Designing a minibinder for a Myb/SANT-like domain

An arginine in a loop marks one end of this site, where the starting binder meets it with acidic side chains, a tyrosine ring and a backbone hydrogen bond. It belongs to the target, a Myb/SANT-like DNA-binding domain-containing protein from Osteoglossocephalai.

Target sequence: MADSGDAGLYKWSDEDTRELIRWRVANEALFTGKRNAAVRGFEAFVLEKKLKGKVTPVFVKKKWENLKQK

Starting minibinder, 92 residues: SRAVIEELRTFLAEMMSNLRAFMQSAGVAEAERLLESFTSMPSDIIDRFEAKDGDLSDAAYDEIEDLVEDAMQAGHEELSRVIEEKKAALAQ

Modelled complex:
């Protein structure tokens, strides 16, 4: 069962997905270099979109990875 | 690098046990502040344990990353449910 909107309290929406895609493309530079760049990059997304405490960067990273499989 | 990974396993287990114990008595506001710390916690823990071994193999790094990410996501989900239960109890 895809509880895709169920990261505890927060329901991840299609708009959140569109924002993630837009942000990831606009911020590609954050995702190059060091080994943990992806987690640090999605940490920045969480902070910028004011999702702190609602989702983790790990959750967002998994969302992005699932989109890339298509 | 096995020593660092085993140290990490112990650290994560103790941390989660302490967080669960704290959450038993915590109010909603305190619990929500703790959840907010989960934004930076995965990166900070990964960096700490990577720094313990300057010659960490790629495989060992991947294991550290997986352990931290799995624990943090599971912990965040569990603690989020606890917060919802506390809120529901207050509403009654």
């Amino acid at each position: 069962m895809a509880d895709s909107g169920d990261a505890g309290l927060y329901k991840w929406s299609d708009e959140d997905t569109r924002e993630l895609i837009r942000w990831r493309v606009a911020n590609e530079a954050l995702f190059t270099g060091k080994r943990n760049a992806a987690v640090r990059g999605f940490e920045a997304f969480v902070l910028e979109k004011k999702l702190k405490g609602k989702v983790t960067p790990v959750f967002v990273k998994k969302k992005w990875e699932n989109l890339k499989q298509k | 690098s096995r020593a660092v990974i085993e140290e990490l396993r112990t650290f994560l287990a103790e941390m989660m046990s302490n967080l669960r114990a704290f959450m038993q008595s915590a109010g909603v506001a305190e619990a929500e502040r703790l959840l907010e710390s989960f934004t930076s916690m995965p990166s900070d823990i990964i960096d700490r344990f990577e720094a313990k071994d300057g010659d960490l193999s790629d495989a060992a790094y991947d294991e550290i990353e997986d352990l931290v990410e799995d624990a943090m996501q599971a912990g965040h989900e569990e603690l989020s449910r606890v917060i919802e239960e506390k809120k529901a109890a207050l509403a009654q």

That arginine is the target's Arg35. The binder's second and third helices also face the target's basic Arg40 and Lys61 and its hydrophobic Val46, Leu47 and Val58. All structures and outcomes here are computed from models of the interface, not measured. Each step makes one or two swaps in the working design, the best binder so far.

What does Ser40Thr/Gln73Ile do to the starting design?

Prediction: Binding is stronger, and both swaps enter the working design. Binder residue 73 trades a hydrogen bond to the target's Thr56 for hydrophobic packing against Val58 and Phe59. Thr40, a methyl group larger than serine, rests more fully on the target's Glu43. The whole binder shifts, and its Asp44 loses a salt bridge to target Arg40. Better packing may explain the gain, but neither swap can be credited alone.

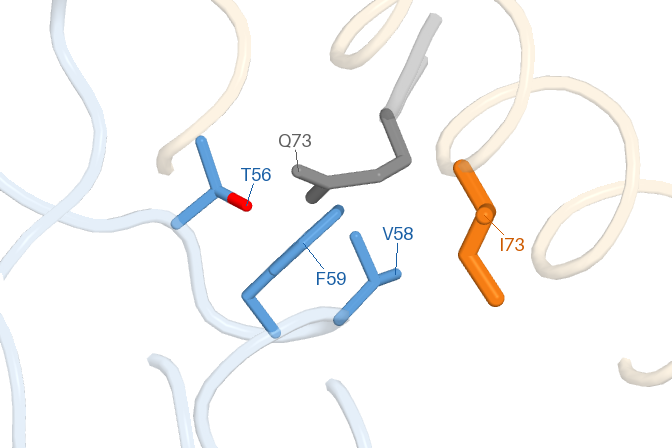
Gln73Ile beside target Thr56, Val58 and Phe59, with the old side chain gray, the new one orange and target residues blue. Throughout, dashed lines are the polar contacts of just the one model drawn; the text goes by what most predictions agree on, which may be fewer bonds.

How does Thr39Asn, in the second helix, affect binding?

Prediction: The effect is strongly negative, so threonine stays. Thr39 lies against the target's Val46, Leu47, Lys52 and Pro57, whereas the asparagine variant cannot be placed reliably. This largely nonpolar patch probably suits threonine's methyl group better than a polar amide.

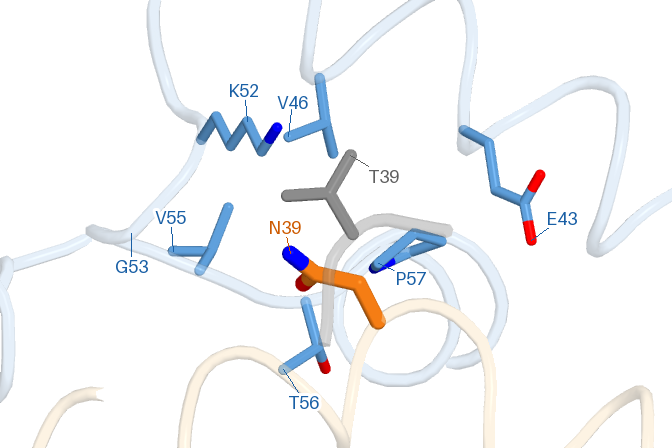
Thr39Asn among target residues including Val46, Lys52 and Pro57.

What follows from Ile46Val/Glu77Leu?

Prediction: Binding is weaker, and the pair is dropped. The binder's Ile46 only grazes target Ala37, Val39 and Arg40, while its Glu77 packs against target Phe59 and pairs with Lys62. The variant's position is uncertain. Leucine cannot form that salt bridge and valine has less reach, so either change could contribute.

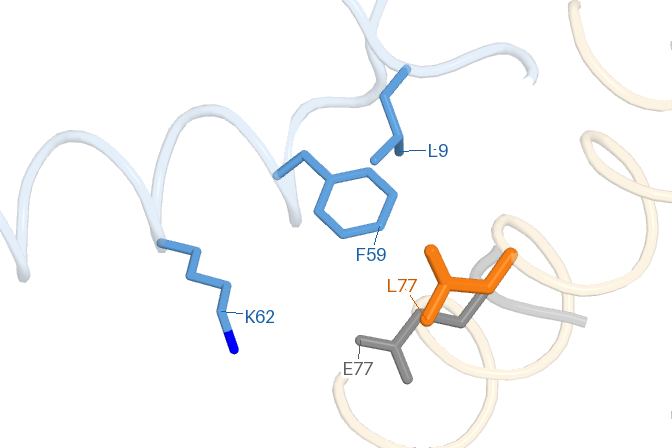
Glu77Leu with target Leu9, Phe59 and Lys62.

What happens when two serines shrink in Ser43Gly/Ser80Ala?

Prediction: The pair improves binding and is carried forward. The binder's Ser43 hydrogen bonds to target Glu43; Gly43 instead makes backbone hydrogen bonds with the target's Asn36 and Arg40. Binder Asp44 also regains its salt bridge to Arg40. In the third helix, Ala80 touches target Leu9 more lightly than serine does. Removing a side chain may let the second helix settle closer, though this step does not separate the swaps.

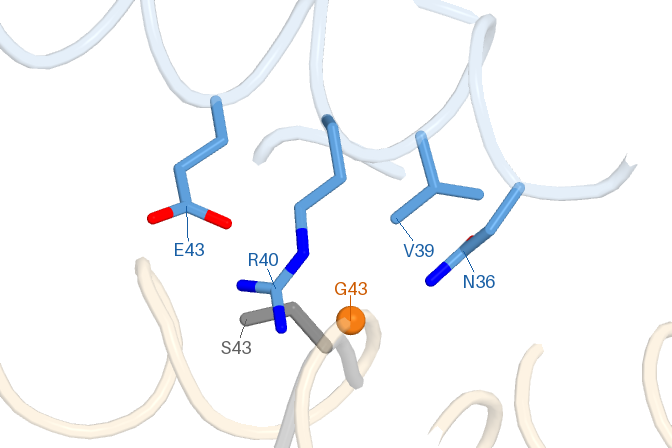
Ser43Gly with target Asn36, Val39, Arg40 and Glu43.

How does the working design respond to Glu36Asn/Tyr61Gln?

Prediction: Binding is weaker, so neither swap is kept. Asn36 in the binder stays against target Lys52 and adds a hydrogen bond to the backbone of Gly53. Gln61 still contacts target Arg35 but lacks tyrosine's hydrogen bonds to the backbone there and at the neighboring Asn36. Binder Glu50 and Leu56 lose their bonds to Arg35 too, although Asp62 gains one. A looser hold on this loop is a plausible cause.

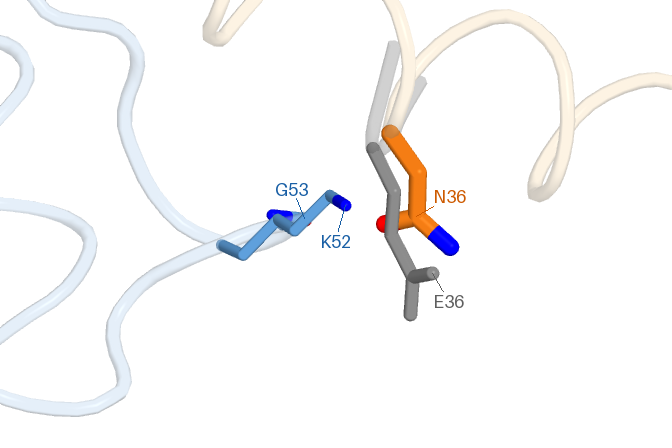
Glu36Asn beside target Lys52 and Gly53.

What is the effect of His76Phe/Glu77Arg in the third helix?

Prediction: It is positive, and both swaps join the working design. Where His76 rests only on the target's Thr56, Phe76 spreads across Gly53, Lys54, Val55 and Thr56. Binder Glu77 has no consistent partner by this stage, and Arg77 merely brushes target Asp3. A salt bridge also appears between binder Glu65 and target Lys61. The nonpolar ring's broader coverage is an appealing explanation, but the arginine may contribute.

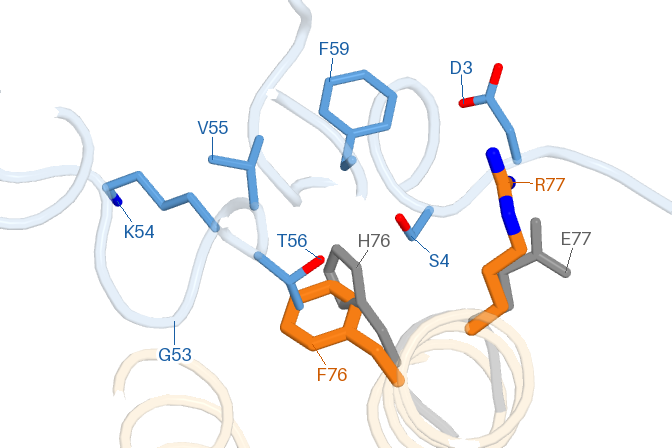
His76Phe/Glu77Arg with target residues including Asp3 and Gly53 through Thr56.

Where does Asp47Gln/Ala80Ile lead?

Prediction: Binding is much weaker, and the pair is set aside. Binder Asp47 hydrogen bonds to target Asn36 and forms a salt bridge with Arg40, while Ala80 just reaches target Leu9. No dependable complex emerges after the swaps. The lost charge, the added bulk at position 80, or both may be responsible.

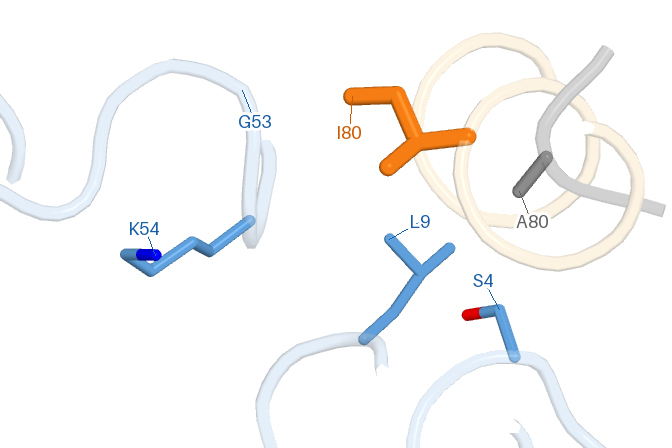
Ala80Ile, overlaid on the earlier pose, near target Ser4, Leu9, Gly53 and Lys54.

How does Glu65Thr/Ile73Glu compare with the working design?

Prediction: Binding is essentially unchanged, and the working design stays as it is. Thr65 gives up glutamate's salt bridge to target Lys61. Ile73 sits against the target's Val58 and Lys62, whereas Glu73 hydrogen bonds to Thr56 and lies along Thr56, Val58 and Phe59. Gains and losses may cancel, with glutamate's methylene groups supplying some of the packing.

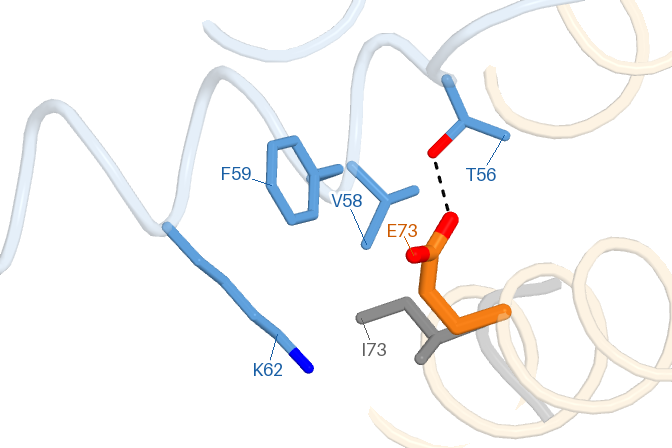
Ile73Glu with target Thr56, Val58, Phe59 and Lys62.

What comes of Thr40His/Glu84Thr?

Prediction: The swaps impair binding and are discarded. The binder's Thr40 packs against target Glu43, and its Glu84 against target Ala7. Their replacements make only glancing contacts, histidine with the target's Arg40 and Glu43 and threonine with its Leu9. Binder Leu56 and Glu65 also lose their bonds to the target, so the cost may be spread across the interface.

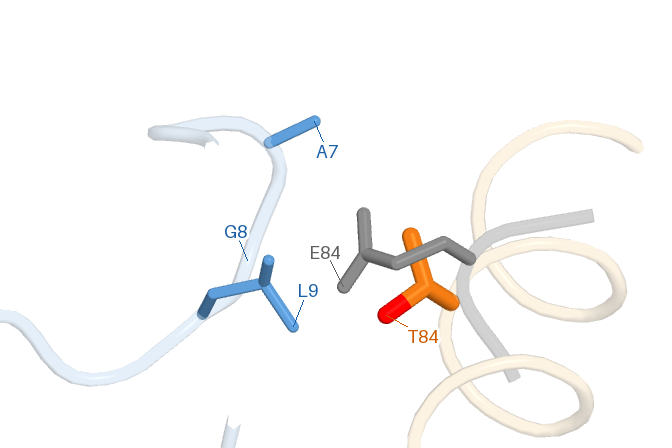
Glu84Thr beside target Ala7, Gly8 and Leu9.

What does Glu69Gln/Met72Val do?

Prediction: The effect is strongly negative, and both original residues remain. Binder Glu69 leans on target Val58 and pairs with Lys61, while Met72 has no regular contact. The variant finds no convincing placement. Glutamine keeps the shape of glutamate without its charge, which suggests a role for the salt bridge, although valine could also disturb the helix.

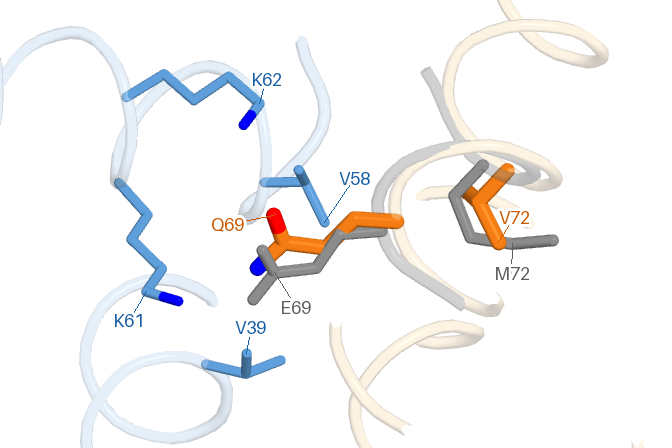
Glu69Gln/Met72Val, overlaid on the earlier pose, with target Val39, Val58, Lys61 and Lys62.

How does Ile46Tyr/Ala80Val fare?

Prediction: Binding is far weaker, so the pair is not adopted. Binder Ile46 now rests against target Asn36, and Ala80 skims target Leu9. With both side chains enlarged, the bound arrangement becomes uncertain. Crowding is a reasonable guess, but it cannot be assigned to one position.

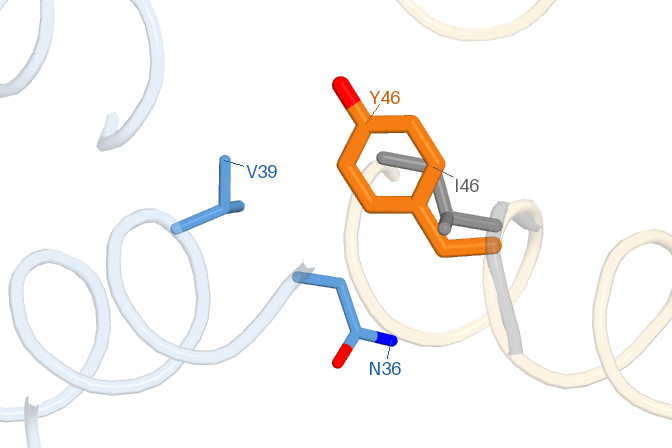
Ile46Tyr beside target Asn36 and Val39.

What about the adjacent swaps Gly43Asn/Asp44His?

Prediction: They greatly impair binding and are left behind. The backbone of binder Gly43 bonds to target Asn36, and Asp44 pairs with target Arg40. The variant has no trustworthy fit, perhaps because it adds a side chain at a close approach while removing a complementary charge.

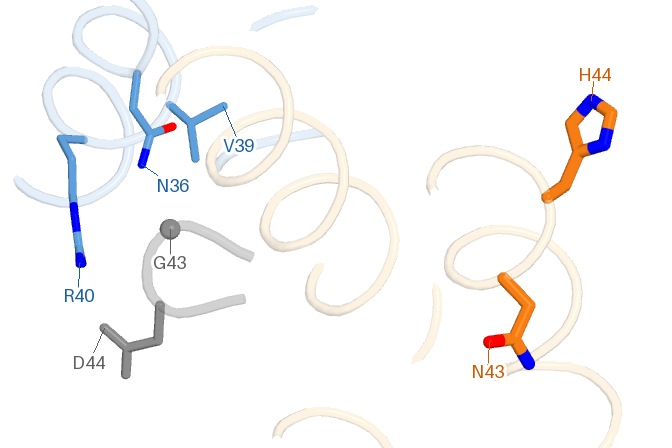
Gly43Asn/Asp44His, overlaid on the earlier pose, with target Asn36, Val39 and Arg40.

What happens with Gly43Ser alone?

Prediction: Binding is much weaker, and glycine is retained. Gly43 holds target Asn36 through its backbone, but with serine the binder cannot be positioned with confidence. Since earlier designs accommodate serine here, the preference seems to depend on context: the present arrangement may leave no room for even a small side chain.

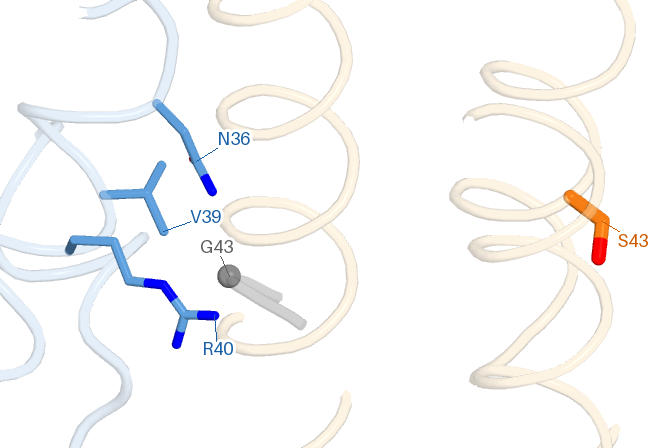
Gly43Ser, overlaid on the earlier pose, with target Asn36, Val39 and Arg40.

How does Phe38Met change things?

Prediction: Its effect is strongly negative, so phenylalanine stays. Binder Phe38 packs against target Thr56, and the methionine variant yields no reliable complex. Both side chains are hydrophobic, so the ring's rigid shape may be what matters, either at the contact or in supporting the binder's fold.

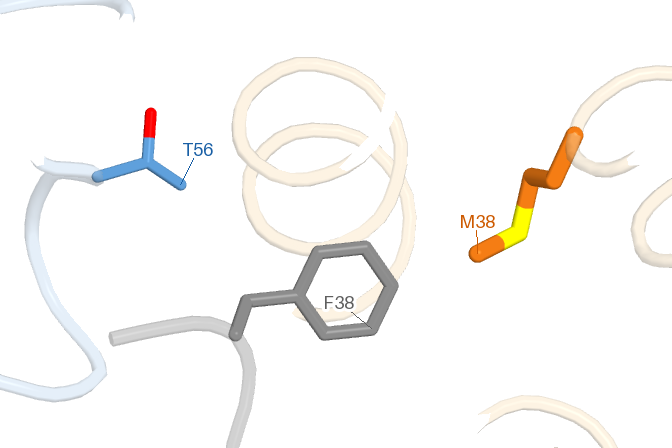
Phe38Met, overlaid on the earlier pose, beside target Thr56.

What does Glu50Leu do in the second helix?

Prediction: It improves binding and becomes part of the working design. By now binder Glu50 only grazes target Arg35, and Leu50 lightly touches both Arg35 and Asn36. Several contacts elsewhere disappear, including the hydrogen bond from binder Tyr61 to the Arg35 backbone. The contacts do not explain this gain, though leucine is generally comfortable in a helix.

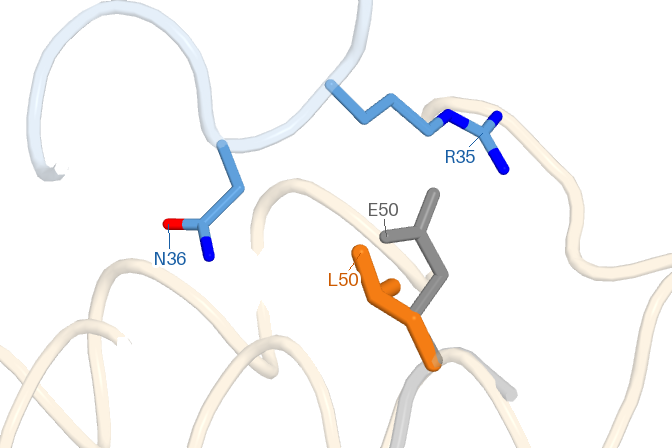
Glu50Leu beside target Arg35 and Asn36.

What is the result of Glu69Arg?

Prediction: Binding is far weaker, and glutamate is kept. Binder Glu69 rests on the target's Val58 and Lys61 and forms salt bridges with Lys61 and Lys62. Arginine leaves the docking uncertain, probably because it brings a positive charge toward those lysines. Together with the earlier glutamine variant, this points to a need for an acid here.

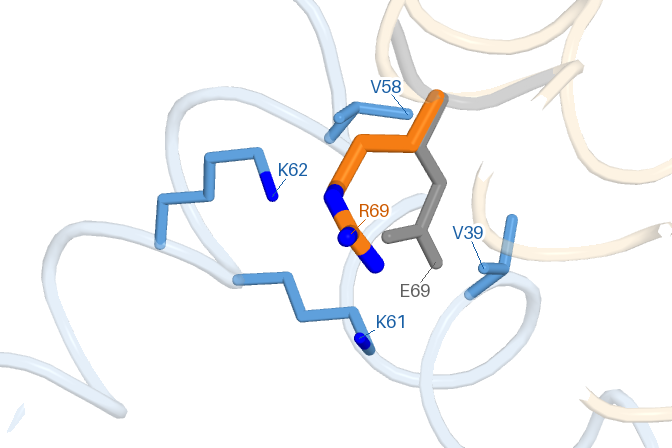
Glu69Arg, overlaid on the earlier pose, with target Val39, Val58, Lys61 and Lys62.

How does Phe76Thr affect the interface?

Prediction: The swap sharply impairs binding and is rejected. Binder Phe76 covers the target loop from Gly53 to Thr56, while the threonine variant has no well-defined placement. A short, branched side chain probably cannot span that surface, which even histidine covers only in part.

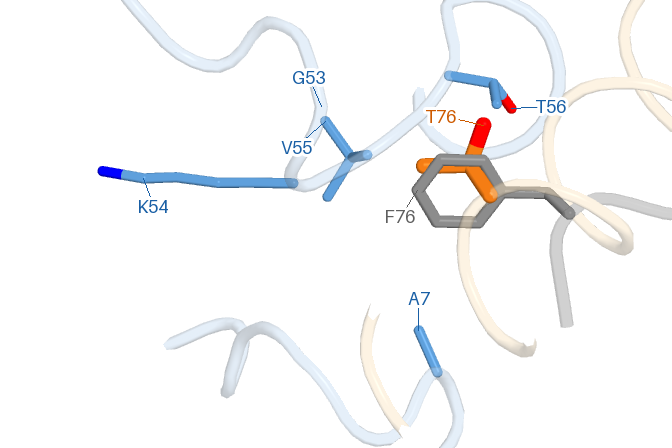
Phe76Thr, overlaid on the earlier pose, with target Ala7 and Gly53 through Thr56.

What follows from Thr39Glu?

Prediction: Binding is much weaker, so Thr39 remains. Glutamate keeps contact with the target's Val46 and Lys52 and adds a hydrogen bond to the Gly53 backbone, but loses Leu47. The binder's nearby Glu36 and Thr40 lose their packing as well. As with asparagine, a larger and more polar group seems ill suited to this patch, even with a new hydrogen bond.

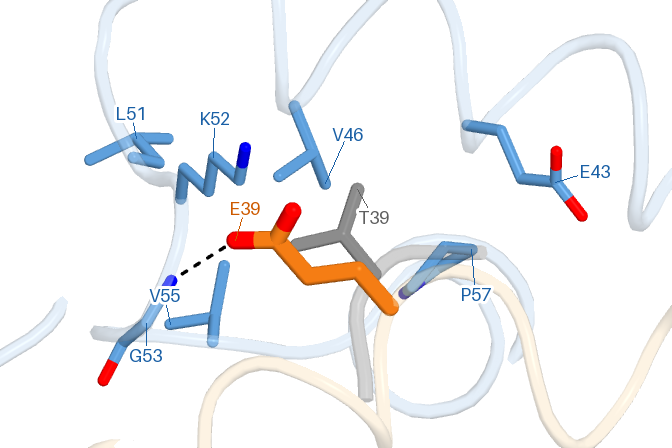
Thr39Glu among target residues including Val46, Lys52 and Gly53.

What does Leu56Val/Glu84Val do?

Prediction: The effect is strongly negative, and neither swap is taken up. Leu56, in a binder loop, bonds through its backbone to target Arg35, and binder Glu84 lies against target Gly8. The variant's bound position is unresolved. Valine branches close to the backbone and might reshape the loop or strain the third helix, but the two effects cannot be separated.

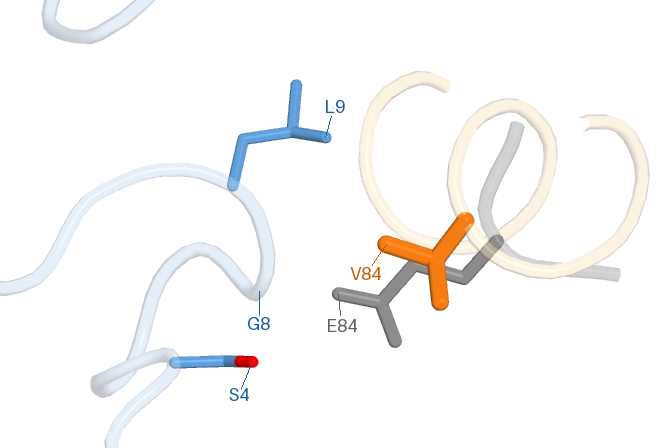
Glu84Val, overlaid on the earlier pose, with target Ser4, Gly8 and Leu9.

The best design overall carries Ser40Thr/Ser43Gly/Glu50Leu/Gln73Ile/His76Phe/Glu77Arg/Ser80Ala. Its predicted binding is much stronger than that of the starting design, and its interface is modelled with confidence.

Final sequence: SRAVIEELRTFLAEMMSNLRAFMQSAGVAEAERLLESFTTMPGDIIDRFLAKDGDLSDAAYDEIEDLVEDAMIAGFRELARVIEEKKAALAQ

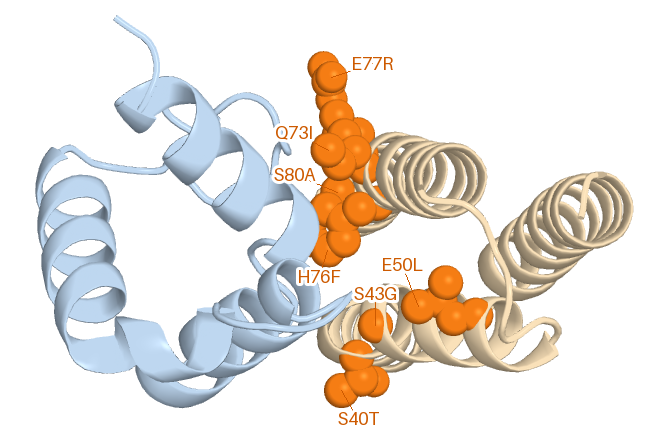
The final complex, with the target pale blue, the binder pale orange and side chains that differ from the start as orange spheres.

For this target, the predictions favor a binder that meets the basic residues with well-placed acids: Asp44 and Asp47 for target Arg40, Asp58 for target Arg35, and Glu69 for target Lys61 and Lys62. The binder's Tyr61 and the backbone of its Leu56 and Ser57 complete the hold on the Arg35 loop. Not every nearby acid is needed, since leucine is preferred at binder position 50.

Between the charges, the predictions favor particular shapes: compact threonine at binder position 39 against target Val46 and Leu47, glycine at 43 beside target Asn36, and phenylalanines at 38 and 76 against the target loop containing Thr56. Position 73 appears more tolerant, with either isoleucine or glutamate packing on target Val58.

The clearest things to avoid in the binder are a positive charge at 69, a larger polar residue at 39, a side chain at 43 and the loss of either phenylalanine ring. Paired swaps also argue, less directly, for keeping position 80 small and leaving Thr40, Ile46, Leu56, Tyr61 and Glu84 in place.